Editing a nanobody against a bacterial DUF924 protein

The target is a bacterial DUF924 domain-containing protein, and its sequence here may cover just one domain. The site is mostly helical, with a few loop residues, and the binder is a nanobody (VHH). All structures and binding effects described here are computed, and none has been measured.

Target sequence: MQPWQPLITFWFGEETDDVTRAKRQAPLWWGKNSDTDALLASHFGELAAAAAAGELAHWADAAEGRLALILLLDQLPRNIHRGTPAAFAQDAKARDLCLKGLSLEADLALPPLGRVFFYLPLEHAESREQQARSVTLFEGLAAEQADGPARETFAGFADFARRHQVIVERFGRFPHRNAILGRQDTAEEAAFLLQPGSGF

Starting nanobody: EVQLVESGGGLVQPGRSLTLSCAASGFTVSDYLMGWYRQAPGKQRELVAAILNGITLSADSVKGRFTISRDNAKNSIYLQMNSLRPEDTALYYCARQSWDVHGGDLYVWGQGTQVTVSS

Residues are numbered sequentially along each chain, without an antibody numbering scheme. The target's site offers nonpolar side chains such as Phe10, Leu28 and Leu39 alongside polar or charged ones such as Arg24, Asn33 and Asp35. Each trial edits the baseline, meaning the best design so far, and is compared with it. Edits carry forward only when the variant becomes the new baseline.

Problem 1. The binder's Leu52, in CDR2, rests against target Phe10 and Leu28, while His102 in CDR3 has no steady partner. What do L52I and H102Y do together?

Solution. The pair scores below the baseline, and the variant cannot be placed reliably on the target. This trial alone cannot show which edit is responsible.

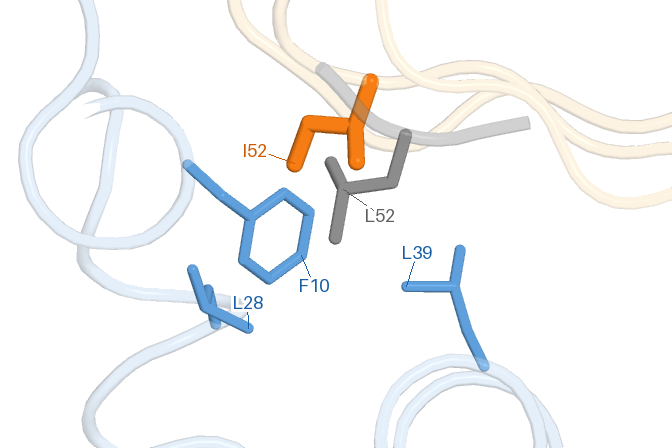
L52I is shown with target Phe10, Leu28 and Leu39, with the old side chain gray, the new one orange and target residues blue. These views use one predicted model apiece and draw its polar contacts as dashes; the text follows the consensus of the predictions, so the two can differ.

Problem 2. In CDR1, the binder's Asp31 lies against target Arg24 and forms a salt bridge with it. How does D31Q fare?

Solution. Predicted affinity is lower, and the binding geometry is uncertain. Glutamine is both neutral and longer than aspartate, and either difference could matter beside the arginine.

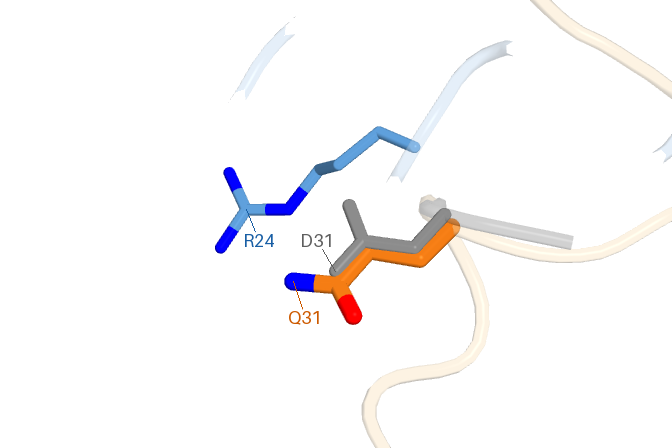
D31Q is shown beside target Arg24.

Problem 3. What happens with L52I alone, at the binder leucine that touches target Phe10 and Leu28?

Solution. The edit is predicted to be harmful by itself, and no dependable pose emerges. Isoleucine is similarly hydrophobic but branches closer to the backbone, so shape probably matters here.

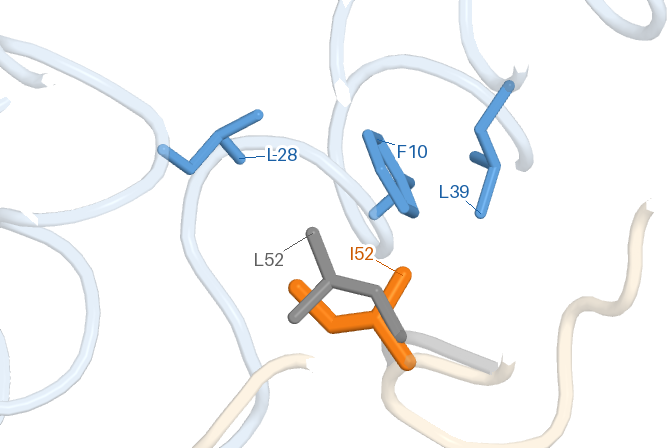
L52I is laid onto the baseline's pose, with target Phe10, Leu28 and Leu39.

Problem 4. The binder's Leu33, in CDR1, sits against target Asp35 and Thr36. What is the effect of L33T?

Solution. The variant is predicted to bind worse, with no contacts that can be trusted. Although its neighbours on the target are polar, the shorter threonine may fail to cover the surface that leucine reaches.

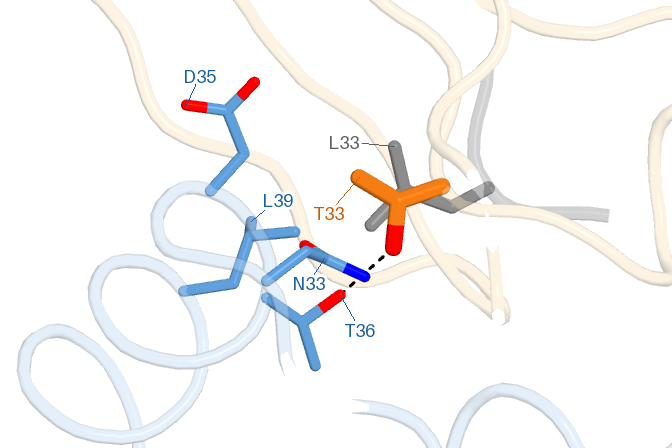
L33T appears with target Asn33, Asp35, Thr36 and Leu39.

Problem 5. D31T puts a small, neutral side chain where the binder's Asp31 pairs with target Arg24. What follows?

Solution. The edit is predicted to be harmless but brings no gain, so the baseline stays. Thr31 still touches Arg24, without a salt bridge. The charge therefore seems dispensable, and glutamine's length may have been the trouble in trial 2.

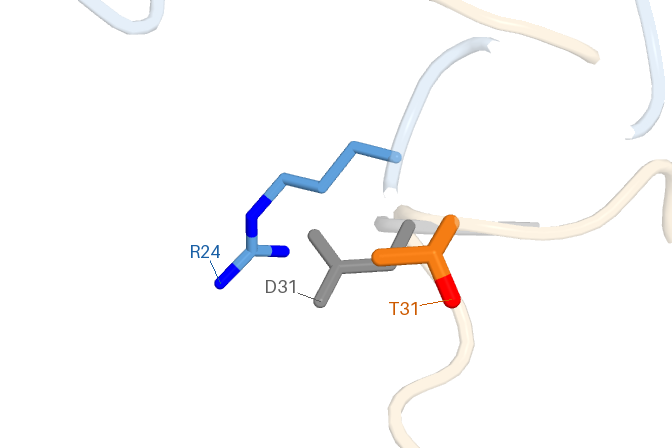
D31T appears next to target Arg24.

Problem 6. The binder's Thr56, in CDR2, hydrogen-bonds through its backbone to target His43, and its His102 makes no lasting contact. How do T56S and H102V fare together?

Solution. They score about level with the baseline and are not kept. The variant's placement is uncertain, so contacts cannot explain the result.

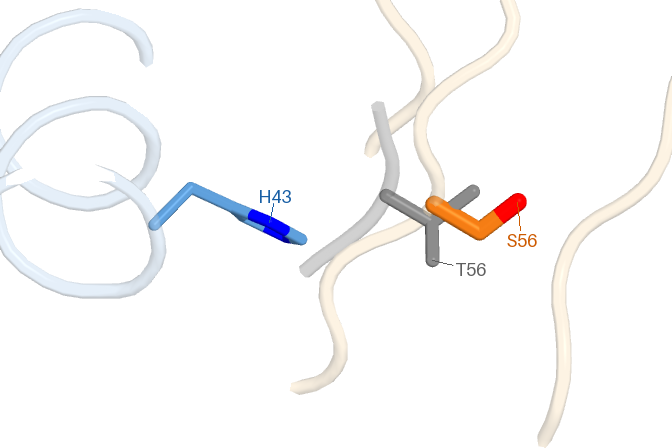
T56S is overlaid on the baseline's pose beside target His43.

Problem 7. In CDR2, the binder's Leu57 leans on target Ala38 and Leu39. What does L57Y do?

Solution. It scores below the baseline and yields no reliable model of the complex. A large, rigid ring may suit this helix surface less well than leucine does.

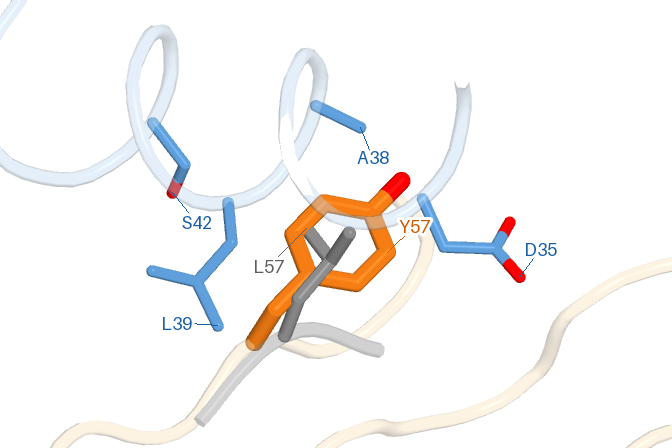
L57Y is drawn with target Asp35, Ala38, Leu39 and Ser42.

Problem 8. The binder's Asp105, in CDR3, touches target Asn33 and hydrogen-bonds to it. How does D105F compare?

Solution. Predicted affinity is lower, and the pose is unresolved. Phenylalanine's side chain cannot make that hydrogen bond, and its bulk is probably a poor match for this polar loop.

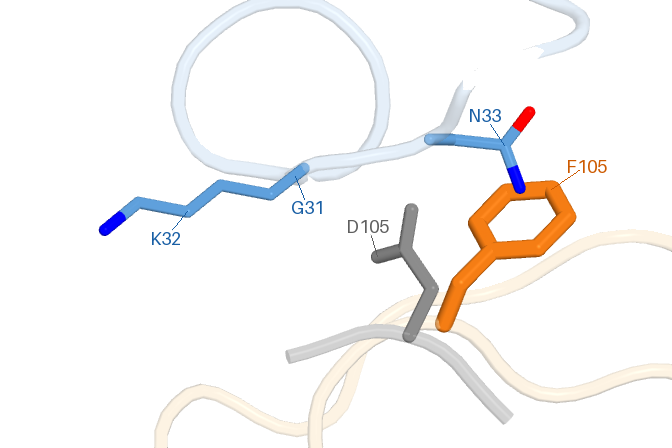
D105F is shown with target Gly31, Lys32 and Asn33.

Problem 9. What does T56S do alone, at the binder residue whose backbone bonds to target His43?

Solution. It is predicted to be harmful, with no clear placement on the target. Serine has the same backbone, so threonine's methyl group may help by steadying the local conformation. H102V may have offset the loss in trial 6, though no contact shows how.

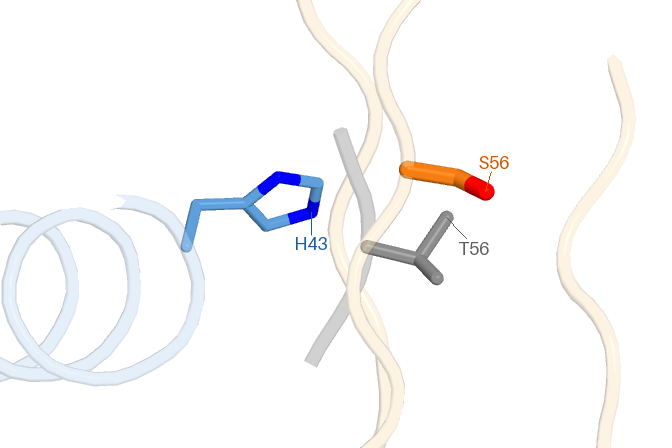
T56S is drawn beside target His43.

Problem 10. L57R puts a charge where the binder's Leu57 meets target Ala38 and Leu39. What is the result?

Solution. This variant is predicted to bind worse, and its contacts cannot be assigned. Taken with L57Y, it suggests that these nonpolar partners prefer a hydrophobic side chain of moderate size.

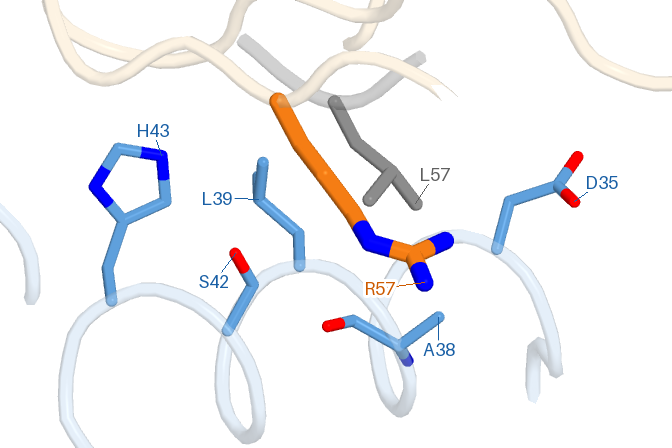
L57R appears with target Asp35, Ala38, Leu39, Ser42 and His43.

Problem 11. The binder's Ile55, in CDR2, nestles among target Phe10, Leu39 and His43. How does I55L fare?

Solution. It scores far above the starting design and becomes the baseline. Leu55 keeps those partners and also reaches target Phe44, while the binder's Asp105 gains contact with target Ser34. Moving the branch outward probably lets the side chain fill this largely hydrophobic patch more completely.

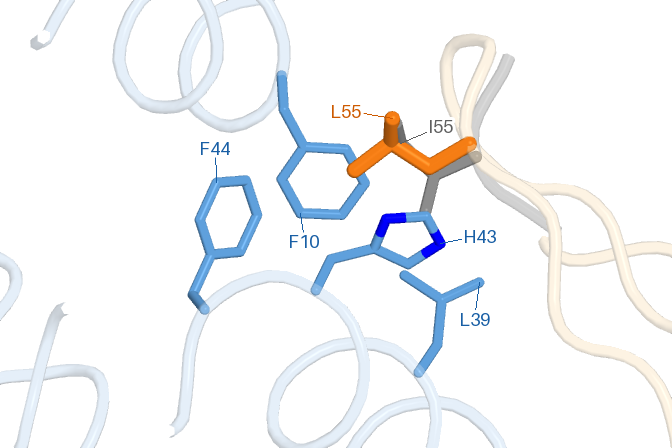
I55L is shown among target Phe10, Leu39, His43 and Phe44.

Problem 12. In CDR2, the binder's Asn53 lies against target Phe10 and hydrogen-bonds to its backbone. What does N53Q do?

Solution. Predicted affinity is higher, and the edit joins I55L in the baseline. Gln53 keeps both interactions and adds a hydrogen bond to target Gln25. The extra methylene apparently gives the amide enough reach to bridge the two residues.

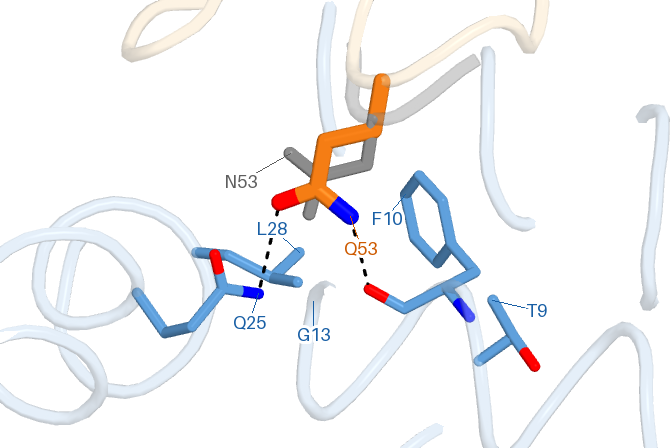
N53Q is drawn with target Thr9, Phe10, Gly13, Gln25 and Leu28.

Problem 13. The binder's Gly104, in CDR3, only grazes target Lys32. What is the effect of G104K?

Solution. The edit is predicted to be harmful. Lys104 makes equally marginal contact, so the contacts offer no explanation. Lost backbone flexibility or repulsion between the lysines could be responsible.

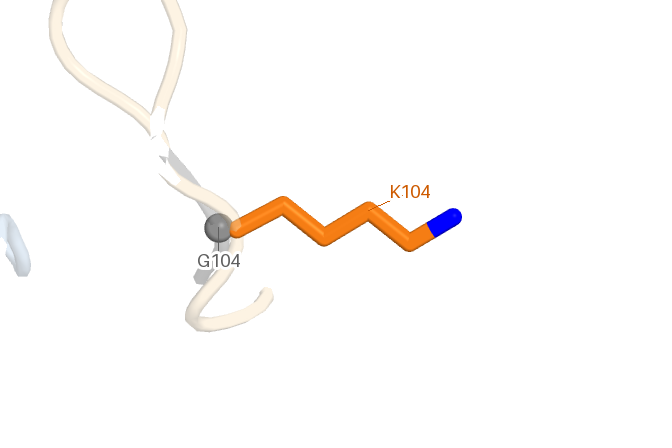
G104K is shown with no target residue near enough to draw.

Problem 14. The binder's Asp31 pairs with target Arg24, and its Gln53 bonds to target Gln25 and the Phe10 backbone. What happens with D31N and Q53R together?

Solution. The variant is predicted to bind far worse. It adopts a different pose, with Asn31 brushing target Ala179 and Arg53 resting on target Ala190. Since Thr31 was tolerated without a charge, Q53R is the likelier cause, but neither edit is isolated.

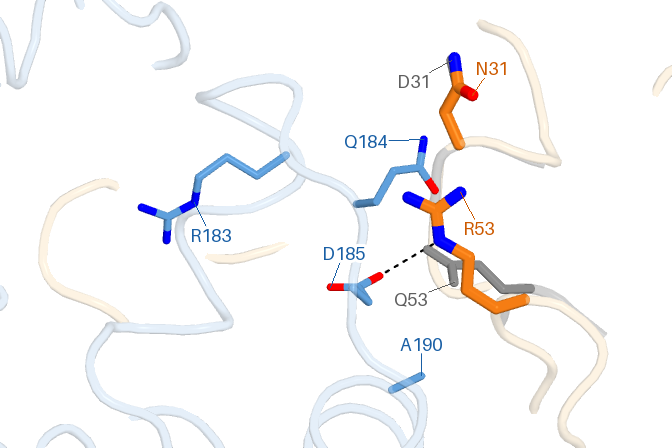
Q53R and D31N are shown with the old binder laid onto the variant's pose, near target Arg183, Gln184, Asp185 and Ala190.

Problem 15. In CDR3, the binder's Leu106 has no consistent partner, while Tyr107 hydrogen-bonds to target Asn33 and Asp35. How do L106Y and Y107R fare together?

Solution. The pair is predicted to be helpful, and both edits enter the baseline. Arg107 replaces the tyrosine's hydrogen bonds with a salt bridge to Asp35, and Tyr106 finds no steady contact. Charge pairing is a plausible reason, although the gain belongs to the two edits jointly.

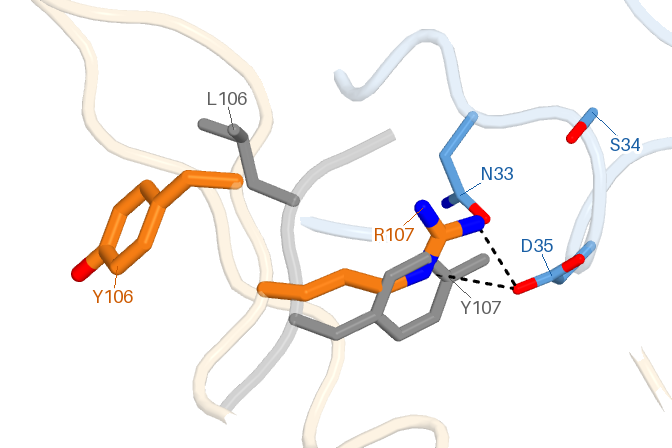
Y107R and L106Y appear with target Asn33, Ser34 and Asp35.

Problem 16. The binder's Gln53 touches target Phe10 and hydrogen-bonds to its backbone and to target Gln25. What does Q53L do?

Solution. Predicted affinity is far lower, and the binder has no trustworthy placement. Leucine is similar in size but lacks the amide, which suggests that this position depends on hydrogen bonding.

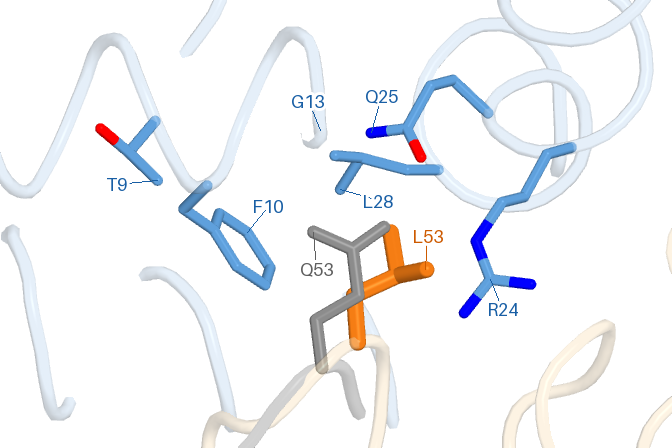
Q53L is shown with target Thr9, Phe10, Gly13, Arg24, Gln25 and Leu28.

Problem 17. The binder's Gln53 bridges target Phe10 and Gln25, and its Leu57 covers target Ala38 and Leu39. What comes of combining Q53N and L57Y?

Solution. The combination scores far below the baseline. Asn53 holds on to Phe10 but loses the bond to Gln25, while Tyr57 keeps leucine's partners and adds target Ser42. Trials 7 and 12 suggest that both edits contribute, despite the added contact.

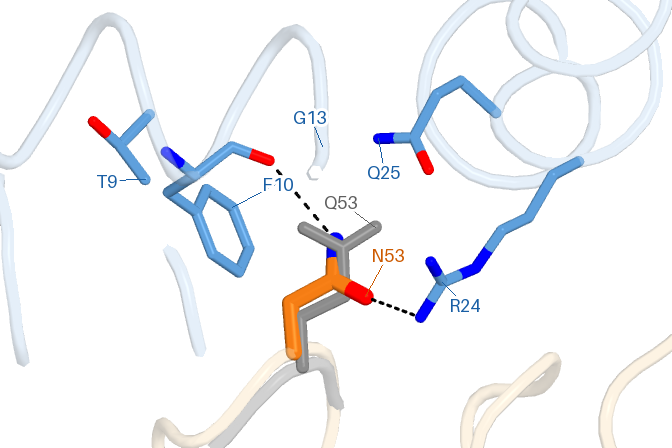
Q53N is drawn with target Thr9, Phe10, Gly13, Arg24 and Gln25.

Problem 18. The binder's Gln97, in CDR3, rests against target Asn33. How does Q97G compare?

Solution. It is predicted to bind far worse. Gly97 hardly reaches Asn33, so removing the side chain probably leaves a gap, and it may also loosen the base of CDR3.

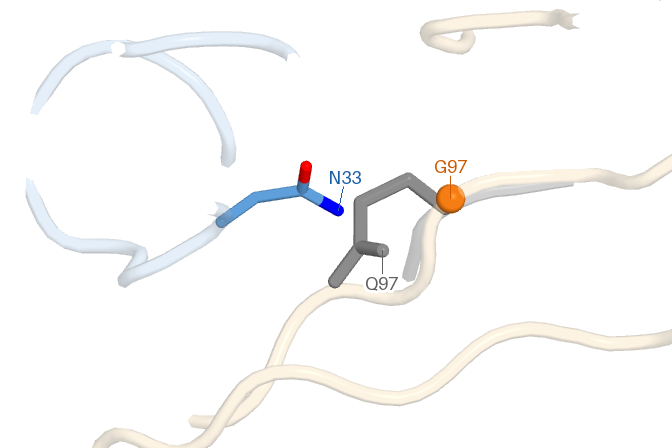
Q97G appears beside target Asn33.

The best design overall is the baseline from trial 15, carrying N53Q, I55L, L106Y and Y107R. It scores far above the starting nanobody, and its interface is modelled with confidence.

Final nanobody: EVQLVESGGGLVQPGRSLTLSCAASGFTVSDYLMGWYRQAPGKQRELVAAILQGLTLSADSVKGRFTISRDNAKNSIYLQMNSLRPEDTALYYCARQSWDVHGGDYRVWGQGTQVTVSS

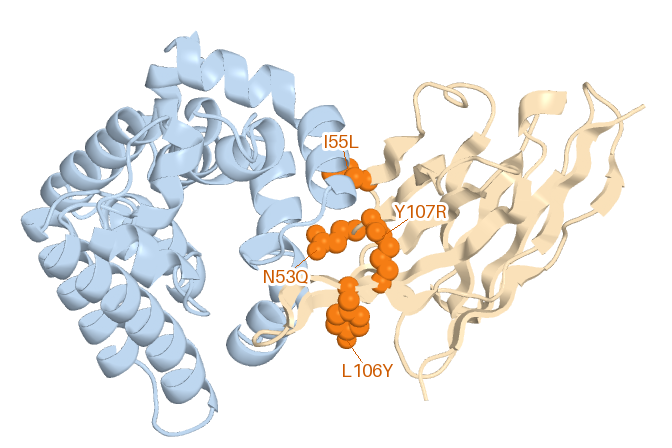
The whole final complex is shown with the target pale blue, the binder pale orange and the side chains that differ from the start as orange spheres.

Against this target, the predictions favor a CDR2 with closely fitted leucines: binder Leu52 on target Phe10, Leu55 among Phe10, Leu39, His43 and Phe44, and Leu57 on Ala38 and Leu39. Binder position 53 does best with glutamine, whose amide reaches both the target's Phe10 backbone and Gln25, and position 56 with threonine.

Around target Asn33 and Asp35, they favor keeping binder Leu33, Gln97 and Asp105, with glycine at 104. A positive Arg107 facing Asp35 is also favored, as tested together with Tyr106. Binder position 31 accepts aspartate or threonine beside target Arg24. The binder's Tyr37 and Leu47 touch target Asp35, and its Trp99 covers target Ala26, Pro27, Trp30 and Gly31, but no trial tests alternatives there.

The predictions argue against isoleucine at binder position 52 or 55, tyrosine or arginine at 57, and a shortened or missing amide at 53. They also disfavor glutamine at 31, lysine at 104, phenylalanine at 105, and trimming the side chain at 33 or 97.